User: The target is the bacterial CRISPR-associated endoribonuclease Cas2.

Target sequence: MFYLVCFDIVDDSSRQKVAKALKGYGTRVQKSVFECPELTEKQFLKLKEKMEGLIDSGEDSVRYYRLCGQCLPQCELSGFGERPQKRNYKVL

Starting antibody Fv, with its heavy (H:) and light (L:) chains each numbered sequentially: VH: QVQLVQSGAEVKKPGASVKVSCKAFGYTFTLFYMHWVRQAPGQGLEWVGWIKARNGDTNYAQKFQGRVTMTRDTSISTAYMELSRLRSDDTAVYYCARGFSPNGGYDIWGQGTMVTVSS VL: DIQMTQSPSSVSASVGDRVTIACRASESDDNFLNWYQQRPGKAPQLLIYADDTSESGVPSRFSGSGSGTDFTLTINSLQPEDFATYYCQQSDESSTTFGGGTKLEIK

Predicted structure:
């Protein structure tokens, strides 16, 4: 199952920890957006548990969008992706 | 069914080049990285490098820099690894493996391609 | 470069035993540790990724744990199909590194 994971984290240290944890499950495609292309339900729940342990539920949010297999080929990109200039995503 | 199917075994002489193919089935090829890992007979696993299927960006292990080239053809969901100036110690099984990220786990592996380099 | 020290290099055990395999990274980076099983003549198979997340279809007797520089794979109640070679894997800023492997043999 494909998950698009988007986050909005207020504290810089917490945001860095969320991004680091997501690197084990997917690829950063934008500053606060990860693509997690193959998670089972059990693996997704494990990811959710890790995120919930890292955020402040009073001011932070993480959104998980499950995309179906037929929807994925129809996704579009406008503008500059992450690849024409090799950028080190760890700089964020 | 998700799988990676590699080209057949190769026998090469020292100084030659080899190009191994890896065709992907059952998933959206451009959403993943393709890693290449080799294993000499009786030895452990050695990472060669990765290619990002979407844009063709590559990263090679320092040991192979200047001798390896990784490419892909997204129209046929196929990745390639070419190793030049072959030496006898390049004799190994070469695997392609799908990865979630540059550093993620490799969840799908090809069957391997034996490359033998002998005089 | 991260160097991975995997121990032991081999272990003999019986069906039903509990076995622990260790990996130690030379640096305490924020990279994740992955574990693979390789049967003779077969490609490796992913067991555990992101330190402690089980891959789909992996039996619950396999578990990963650890943090920082020290990581373990534990196999509870060994089964006949578990006799294989096991590899850990971690990435640093410049490369991906596999451990040297642990051969698990039937006693």
């Amino acid at each position: 199952m494909f998950y698009l994971v988007c986050f909005d984290i207020v504290d810089d240290s917490s945001r860095q920890k969320v991004a680091k944890a997501l690197k084990g499950y997917g690829t950063r495609v934008q500053k606060s957006v990860f693509e997690c292309p193959e998670l089972t339900e059990k693996q997704f729940l494990k990811l959710k548990e890790k995120m919930e342990g890292l955020i402040d539920s009073g001011e932070d949010s993480v959104r998980y969008y499950r995309l179906c297999g037929q929807c994925l080929p129809q996704c579009e990109l406008s503008g500059f992706g992450e690849r024409p200039q090799k950028r080190n995503y760890k700089v964020l | 069914q998700v799988q990676l199917v590699q080209s057949g075994a190769e026998v090469k002489k020292p100084g030659a080049s080899v190009k191994v193919s890896c065709k992907a089935f059952g998933y959206t090829f451009t959403l993943f990285y393709m890693h290449w890992v080799r294993q000499a007979p009786g030895q452990g696993l050695e990472w060669v490098g990765w290619i990002k299927a979407r844009n063709g960006d590559t990263n090679y292990a320092q040991k192979f820099q200047g001798r390896v080239t990784m490419t892909r053809d997204t129209s046929i969901s196929t990745a390639y690894m070419e190793l030049s100036r072959l030496r006898s110690d390049d004799t190994a099984v070469y695997y392609c493996a799908r990865g979630f990220s540059p550093n993620g786990g490799y969840d799908i592996w090809g069957q391997g391609t034996m490359v033998t380099v002998s005089s | 470069d991260i160097q991975m020290t995997q121990s032991p290099s081999s272990v003999s055990a019986s069906v039903g035993d509990r076995v622990t395999i260790a990996c130690r990274a030379s640096e305490s980076d924020d990279n994740f540790l992955n574990w693979y099983q390789q049967r003779p003549g077969k490609a490796p198979q992913l067991l555990i990724y992101a330190d402690d997340t089980s891959e789909s279809g992996v039996p619950s007797r396999f578990s990963g744990s650890g943090s920082g520089t020290d990581f373990t794979l534990t196999i509870n109640s060994l089964q006949p199909e578990d006799f294989a070679t096991y590899y850990c894997q971690q990435s640093d800023e410049s490369s991906t590194t596999f451990g040297g492997g642990t051969k698990l043999e039937i006693k």

All structures and binding effects discussed here are computed, not measured.

What does changing L:glutamate 55 to glutamine do?

Model: It is expected to enhance affinity, so this mutant becomes the template for further substitutions. In CDR-L2, both L:Glu55 and L:Gln55 hydrogen-bond to target Gln43. That neutral partner needs no countercharge, and an amide may be cheaper to bury than a carboxylate. The heavy chain also gains packing against target Glu82 and Pro84.

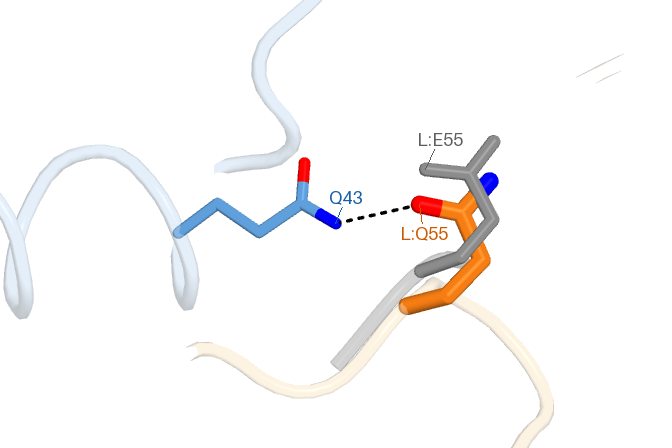
L:glutamate 55 to glutamine beside target Gln43, with the old side chain gray, the new one orange and the target blue. These views use one predicted model apiece and draw its polar contacts as dashes; the text follows the consensus of the predictions, so the two can differ.

User: What about L:aspartate 52 to leucine?

Model: This is expected to reduce affinity greatly, and the template stays. L:Asp52 in CDR-L2 forms salt bridges with target Lys46 and Lys50, which leucine cannot do. That is the likely cause, although the mutant cannot be placed reliably on the target, so its contacts are unknown.

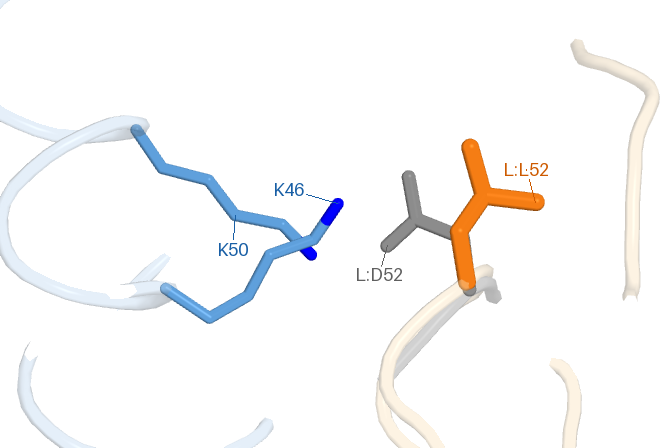
L:aspartate 52 to leucine, overlaid on the template's pose, with target Lys46 and Lys50.

User: And L:phenylalanine 32 to histidine?

Model: Enhanced affinity is predicted, and the substitution is kept. L:Phe32 in CDR-L1 lies against target Lys20, Ala21, Lys23 and Gly24. L:His32 still packs against Ala21 and Gly24 and adds a hydrogen bond to the Lys20 backbone. A smaller, polar ring seems to suit this helix, where backbone atoms are within reach.

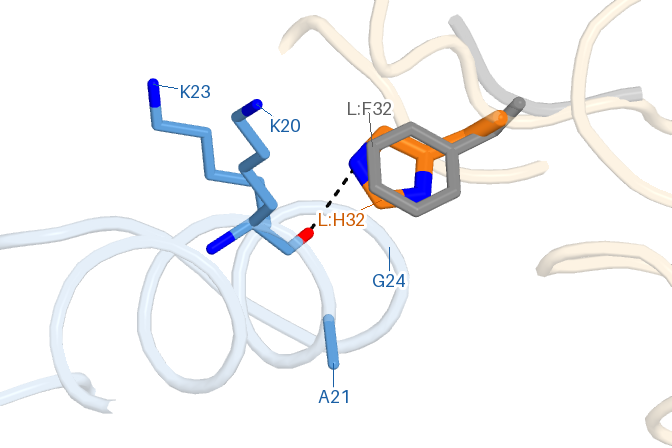
L:phenylalanine 32 to histidine, with target Lys20, Ala21, Lys23 and Gly24.

User: How does H:aspartate 107 to serine fare?

Model: Predicted affinity is essentially unchanged, so the template keeps H:Asp107. Either residue at this CDR-H3 position only grazes target Glu38. H:Arg98 gains a salt bridge to that glutamate, while H:Ser101 loses its hydrogen bond to the target Lys23 backbone, and such shifts may cancel out.

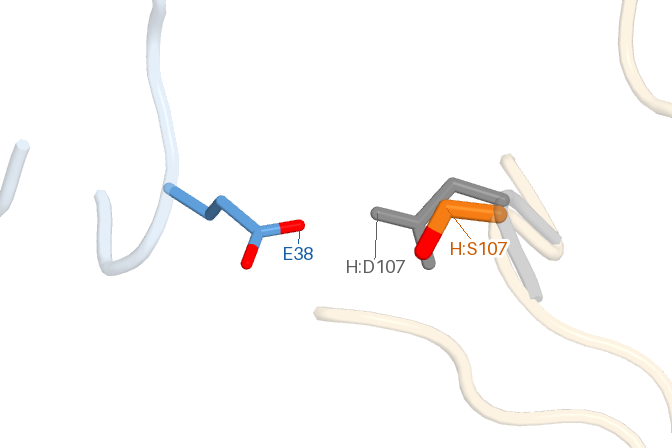
H:aspartate 107 to serine, near target Glu38.

User: What happens with H:phenylalanine 100 to proline?

Model: The mutant is expected to enhance affinity and becomes the template. Like H:Phe100, H:Pro100 rests against target Tyr25 and Pro37, and its backbone hydrogen-bonds to target Thr27. Proline may help by stiffening CDR-H3 in a suitable shape. Changes elsewhere are mixed: H:Thr28 meets target Gln85 and H:Arg98 pairs with target Glu38, but H:Asp107 comes close to that same negative charge and L:Gln55 loses its hydrogen bond.

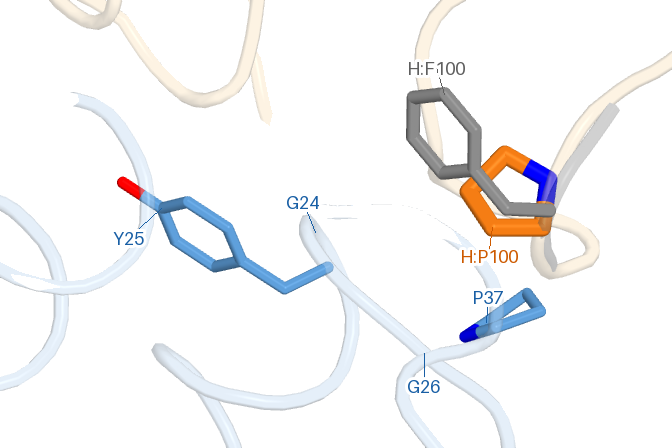
H:phenylalanine 100 to proline, with target Gly24, Tyr25, Gly26 and Pro37.

User: What is the effect of L:aspartate 52 to lysine?

Model: Reduced affinity is expected, so L:Asp52 stays. The salt bridges to target Lys46 and Lys50 give way to a glancing contact with Lys46, as might be anticipated between like charges. L:Ala50 also loses its backbone hydrogen bond to target Lys50. A new salt bridge from L:Asp29 to target Lys20 apparently does not make up the difference.

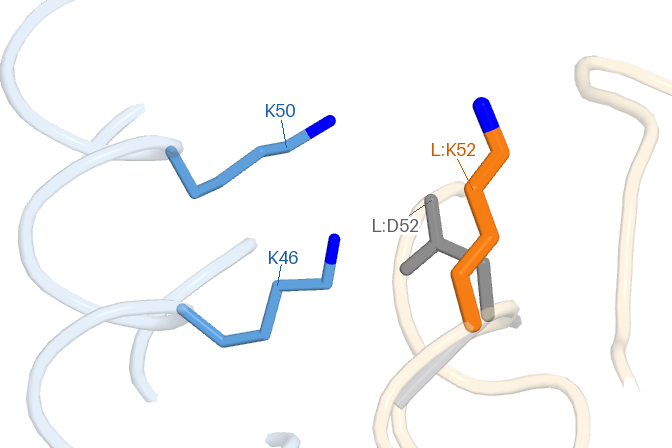
L:aspartate 52 to lysine, with target Lys46 and Lys50.

User: And H:leucine 31 to isoleucine?

Model: That is expected to reduce affinity sharply and is not kept. H:Leu31 in CDR-H1 nestles against target Phe2, Pro37 and Pro84. H:Ile31 retains Phe2 and Pro37 but misses Pro84, and H:Thr28 parts from target Gln85. Isoleucine branches closer to the backbone, which probably fits this nonpolar patch less well despite its equal size.

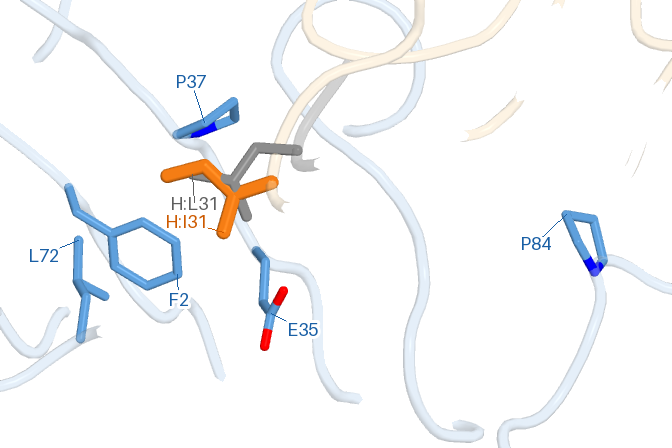
H:leucine 31 to isoleucine, with target Phe2, Glu35, Pro37, Leu72 and Pro84.

User: What about L:threonine 53 to phenylalanine?

Model: A large reduction in affinity is predicted, leaving the template as it is. L:Thr53 in CDR-L2 hydrogen-bonds to target Tyr25 and lies against it and Lys46. L:Phe53 extends that packing to target Lys50 but cannot form the hydrogen bond, and L:Ala50 loses contact with Tyr25. A small hydroxyl side chain appears more useful here than added bulk.

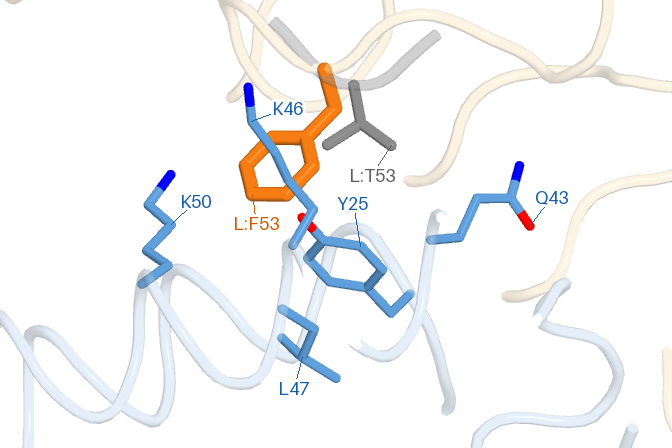
L:threonine 53 to phenylalanine, with target Tyr25, Gln43, Lys46, Leu47 and Lys50.

User: What if H:asparagine 103 to glutamine is combined with L:aspartate 29 to glutamate?

Model: Together they are expected to enhance affinity, and both enter the template. H:Gln103 in CDR-H3 leans on target Lys23, as H:Asn103 does. In CDR-L1, L:Asp29 has no consistent contact, while the longer L:Glu29 just reaches target Lys20. L:His32 gains a hydrogen bond to the backbone of target Gly24, and L:Ala50 packs against that glycine. The fit along the helix may be closer, but neither substitution can be credited alone.

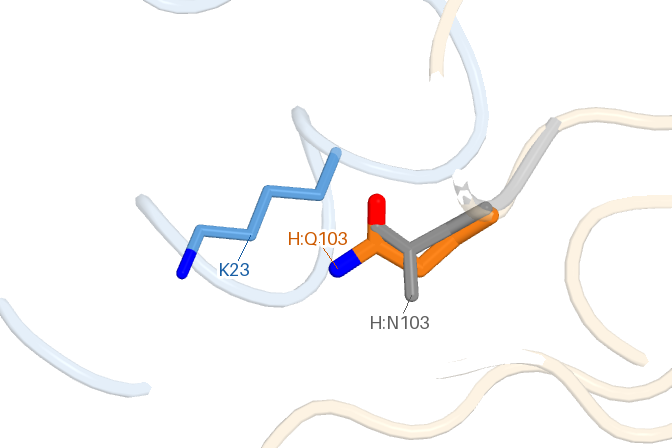
H:asparagine 103 to glutamine, beside target Lys23.

User: How does H:glycine 104 to glutamine turn out?

Model: It is expected to reduce affinity severely, so glycine remains. H:Gly104 in CDR-H3 only brushes target Lys23 and Gly24, and the mutant has no dependable modelled pose, so contacts do not explain the result. The loop may lack room for a side chain or need a backbone shape that favors glycine.

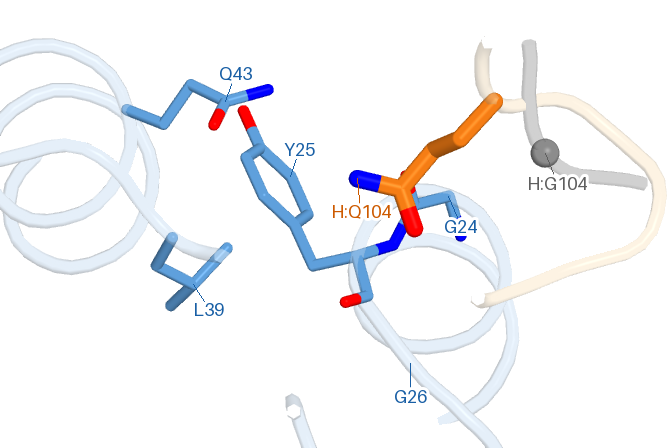
H:glycine 104 to glutamine, with target Gly24, Tyr25, Gly26, Leu39 and Gln43.

User: And H:leucine 31 to valine?

Model: Predicted affinity is greatly reduced, and the template is unchanged. H:Val31 touches target Phe2 but gives up leucine's contacts with Pro37 and Pro84, suggesting that it is too short to span the patch. Neighboring H:Thr28 and H:Thr30 lose their hold on target Gln85 and Pro84, although H:Lys52 gains a salt bridge to target Glu82.

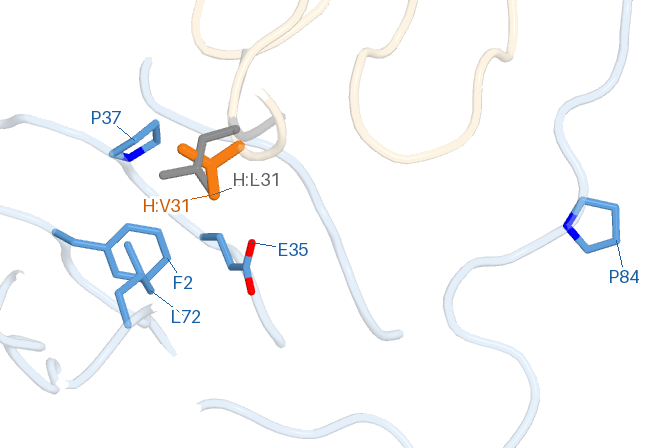
H:leucine 31 to valine, with target Phe2, Glu35, Pro37, Leu72 and Pro84.

User: What does H:threonine 28 to isoleucine do?

Model: Affinity is expected to stay about level, and H:Thr28 is retained. Both residues sit against target Gln85, so this CDR-H1 contact does not seem to need a hydroxyl. The light chain loses polar contacts with target Lys23 and Gly24, with no clear net effect.

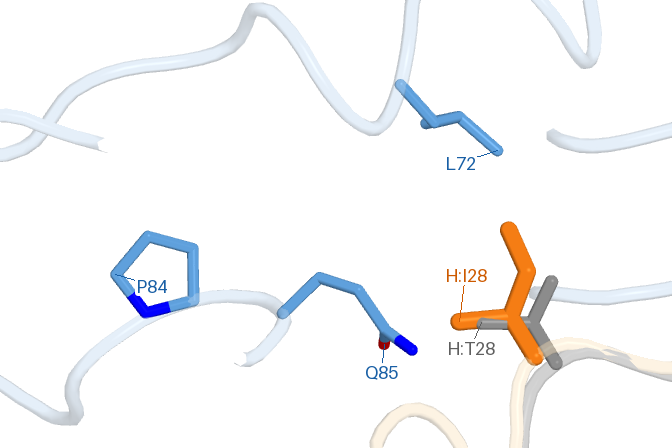
H:threonine 28 to isoleucine, with target Leu72, Pro84 and Gln85.

User: How does H:leucine 31 to isoleucine behave in the current template?

Model: Here too it is expected to reduce affinity, though by a smaller margin, and leucine stays. H:Ile31 again contacts target Phe2 and Pro37 without Pro84, and H:Thr30 loses its hydrogen bond to the Pro84 backbone. New hydrogen bonds from H:Arg54 to that backbone and from H:Asn55 to target Glu82 may soften the loss.

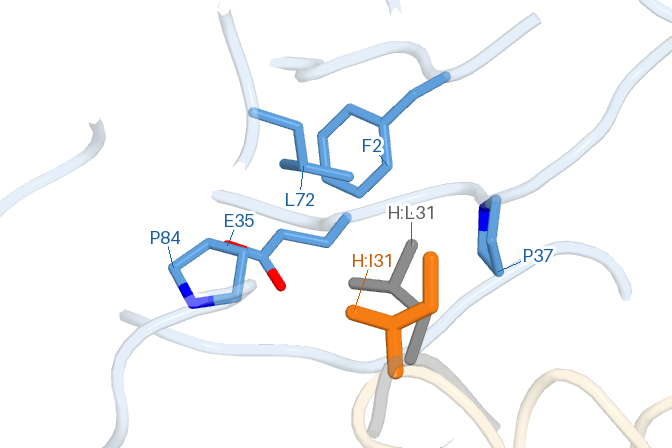
H:leucine 31 to isoleucine, among target Phe2, Glu35, Pro37, Leu72 and Pro84.

User: What about L:aspartate 52 to tyrosine?

Model: A steep reduction in affinity is expected, so the mutant is set aside. L:Tyr52 merely skims target Lys50, and the salt bridges to Lys46 and Lys50 disappear, along with the backbone hydrogen bond from L:Ala50. A neutral ring, even with a hydroxyl, seems a poor replacement for the negative charge.

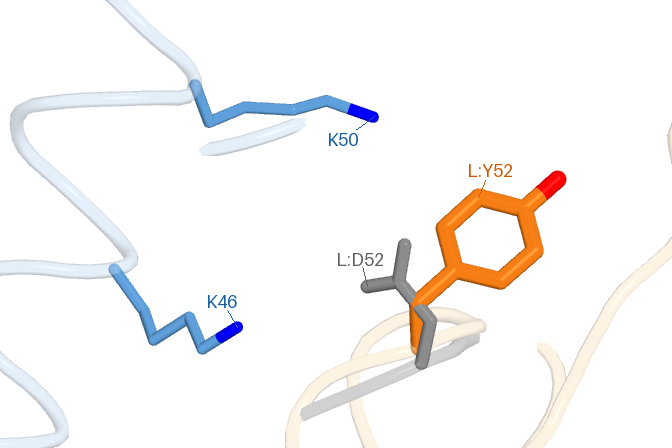
L:aspartate 52 to tyrosine, with target Lys46 and Lys50.

User: And H:leucine 31 to serine together with L:glutamate 93 to leucine?

Model: The pair is expected to reduce affinity greatly, and neither is kept. H:Ser31 has only faint contact with target Phe2 and Pro37 and none with Pro84. In CDR-L3, L:Glu93 lightly touches target Lys23, whereas L:Leu93 has no lasting contact. The other H:Leu31 mutants point to lost nonpolar packing as the likelier cause, but the effects are not separated here.

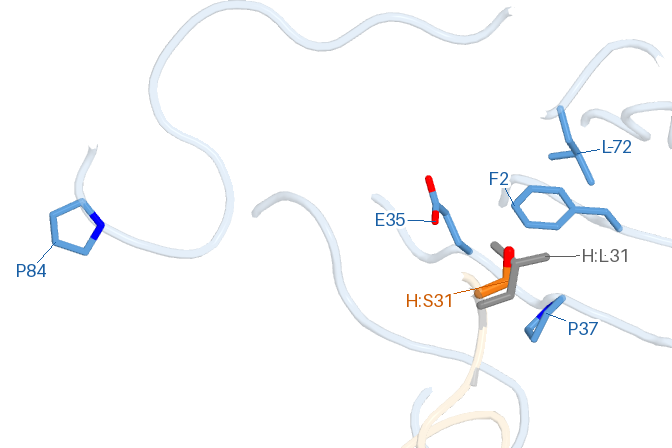
H:leucine 31 to serine, with target Phe2, Glu35, Pro37, Leu72 and Pro84.

User: What happens with H:proline 100 to leucine?

Model: The prediction is much reduced affinity, so proline stays. Its packing against target Tyr25 and Pro37 and its backbone hydrogen bond to Thr27 fade to marginal contacts with H:Leu100. CDR-H1 also loses contacts with target Pro37, Pro84 and Gln85. Since the larger phenylalanine makes the same contacts as proline, shape and loop conformation probably matter more than size.

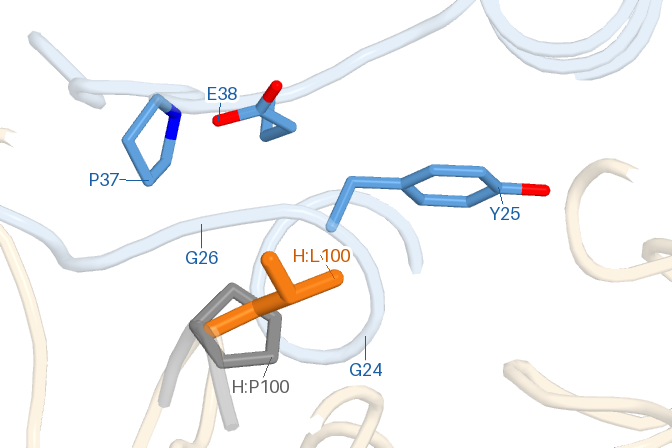
H:proline 100 to leucine, with target Gly24, Tyr25, Gly26, Pro37 and Glu38.

User: Which design comes out best overall?

Model: It is the template carrying L:Gln55, L:His32, H:Pro100, H:Gln103 and L:Glu29. Together these substitutions are expected to enhance affinity greatly over the start, and the interface is modelled with confidence.

Its sequence is: VH: QVQLVQSGAEVKKPGASVKVSCKAFGYTFTLFYMHWVRQAPGQGLEWVGWIKARNGDTNYAQKFQGRVTMTRDTSISTAYMELSRLRSDDTAVYYCARGPSPQGGYDIWGQGTMVTVSS VL: DIQMTQSPSSVSASVGDRVTIACRASESEDNHLNWYQQRPGKAPQLLIYADDTSQSGVPSRFSGSGSGTDFTLTINSLQPEDFATYYCQQSDESSTTFGGGTKLEIK

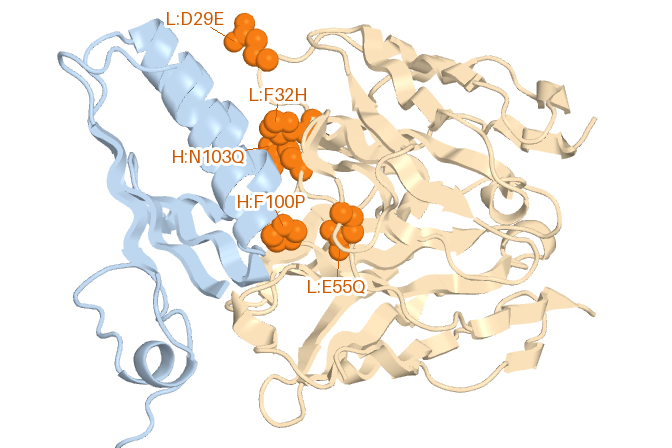
The whole final complex, with the target pale blue, the binder pale orange and side chains that differ from the start as orange spheres.

User: What does this target want from a binder?

Model: The predictions favor leucine at H:31 to span target Phe2, Pro37 and Pro84, and aspartate at L:52 to pair with target Lys46 and Lys50. Around target Tyr25, they favor proline at H:100 and a small hydrogen-bonding threonine at L:53. Histidine at L:32 suits the helix backbone at target Lys20 and Gly24, with glycine nearby at H:104. Neutral glutamine is preferred at L:55, where it hydrogen-bonds to target Gln43 in the final model. H:Arg54 and H:Arg98 pair with target Glu35 and Glu38, though no mutant tests them.

H:Gln103 and L:Glu29 are supported only as a pair, while H:28 and H:107 tolerate the substitutions tried. The predictions argue against shorter or beta-branched residues at H:31, neutral or positive ones at L:52, a bulky ring at L:53, leucine at H:100 and glutamine at H:104.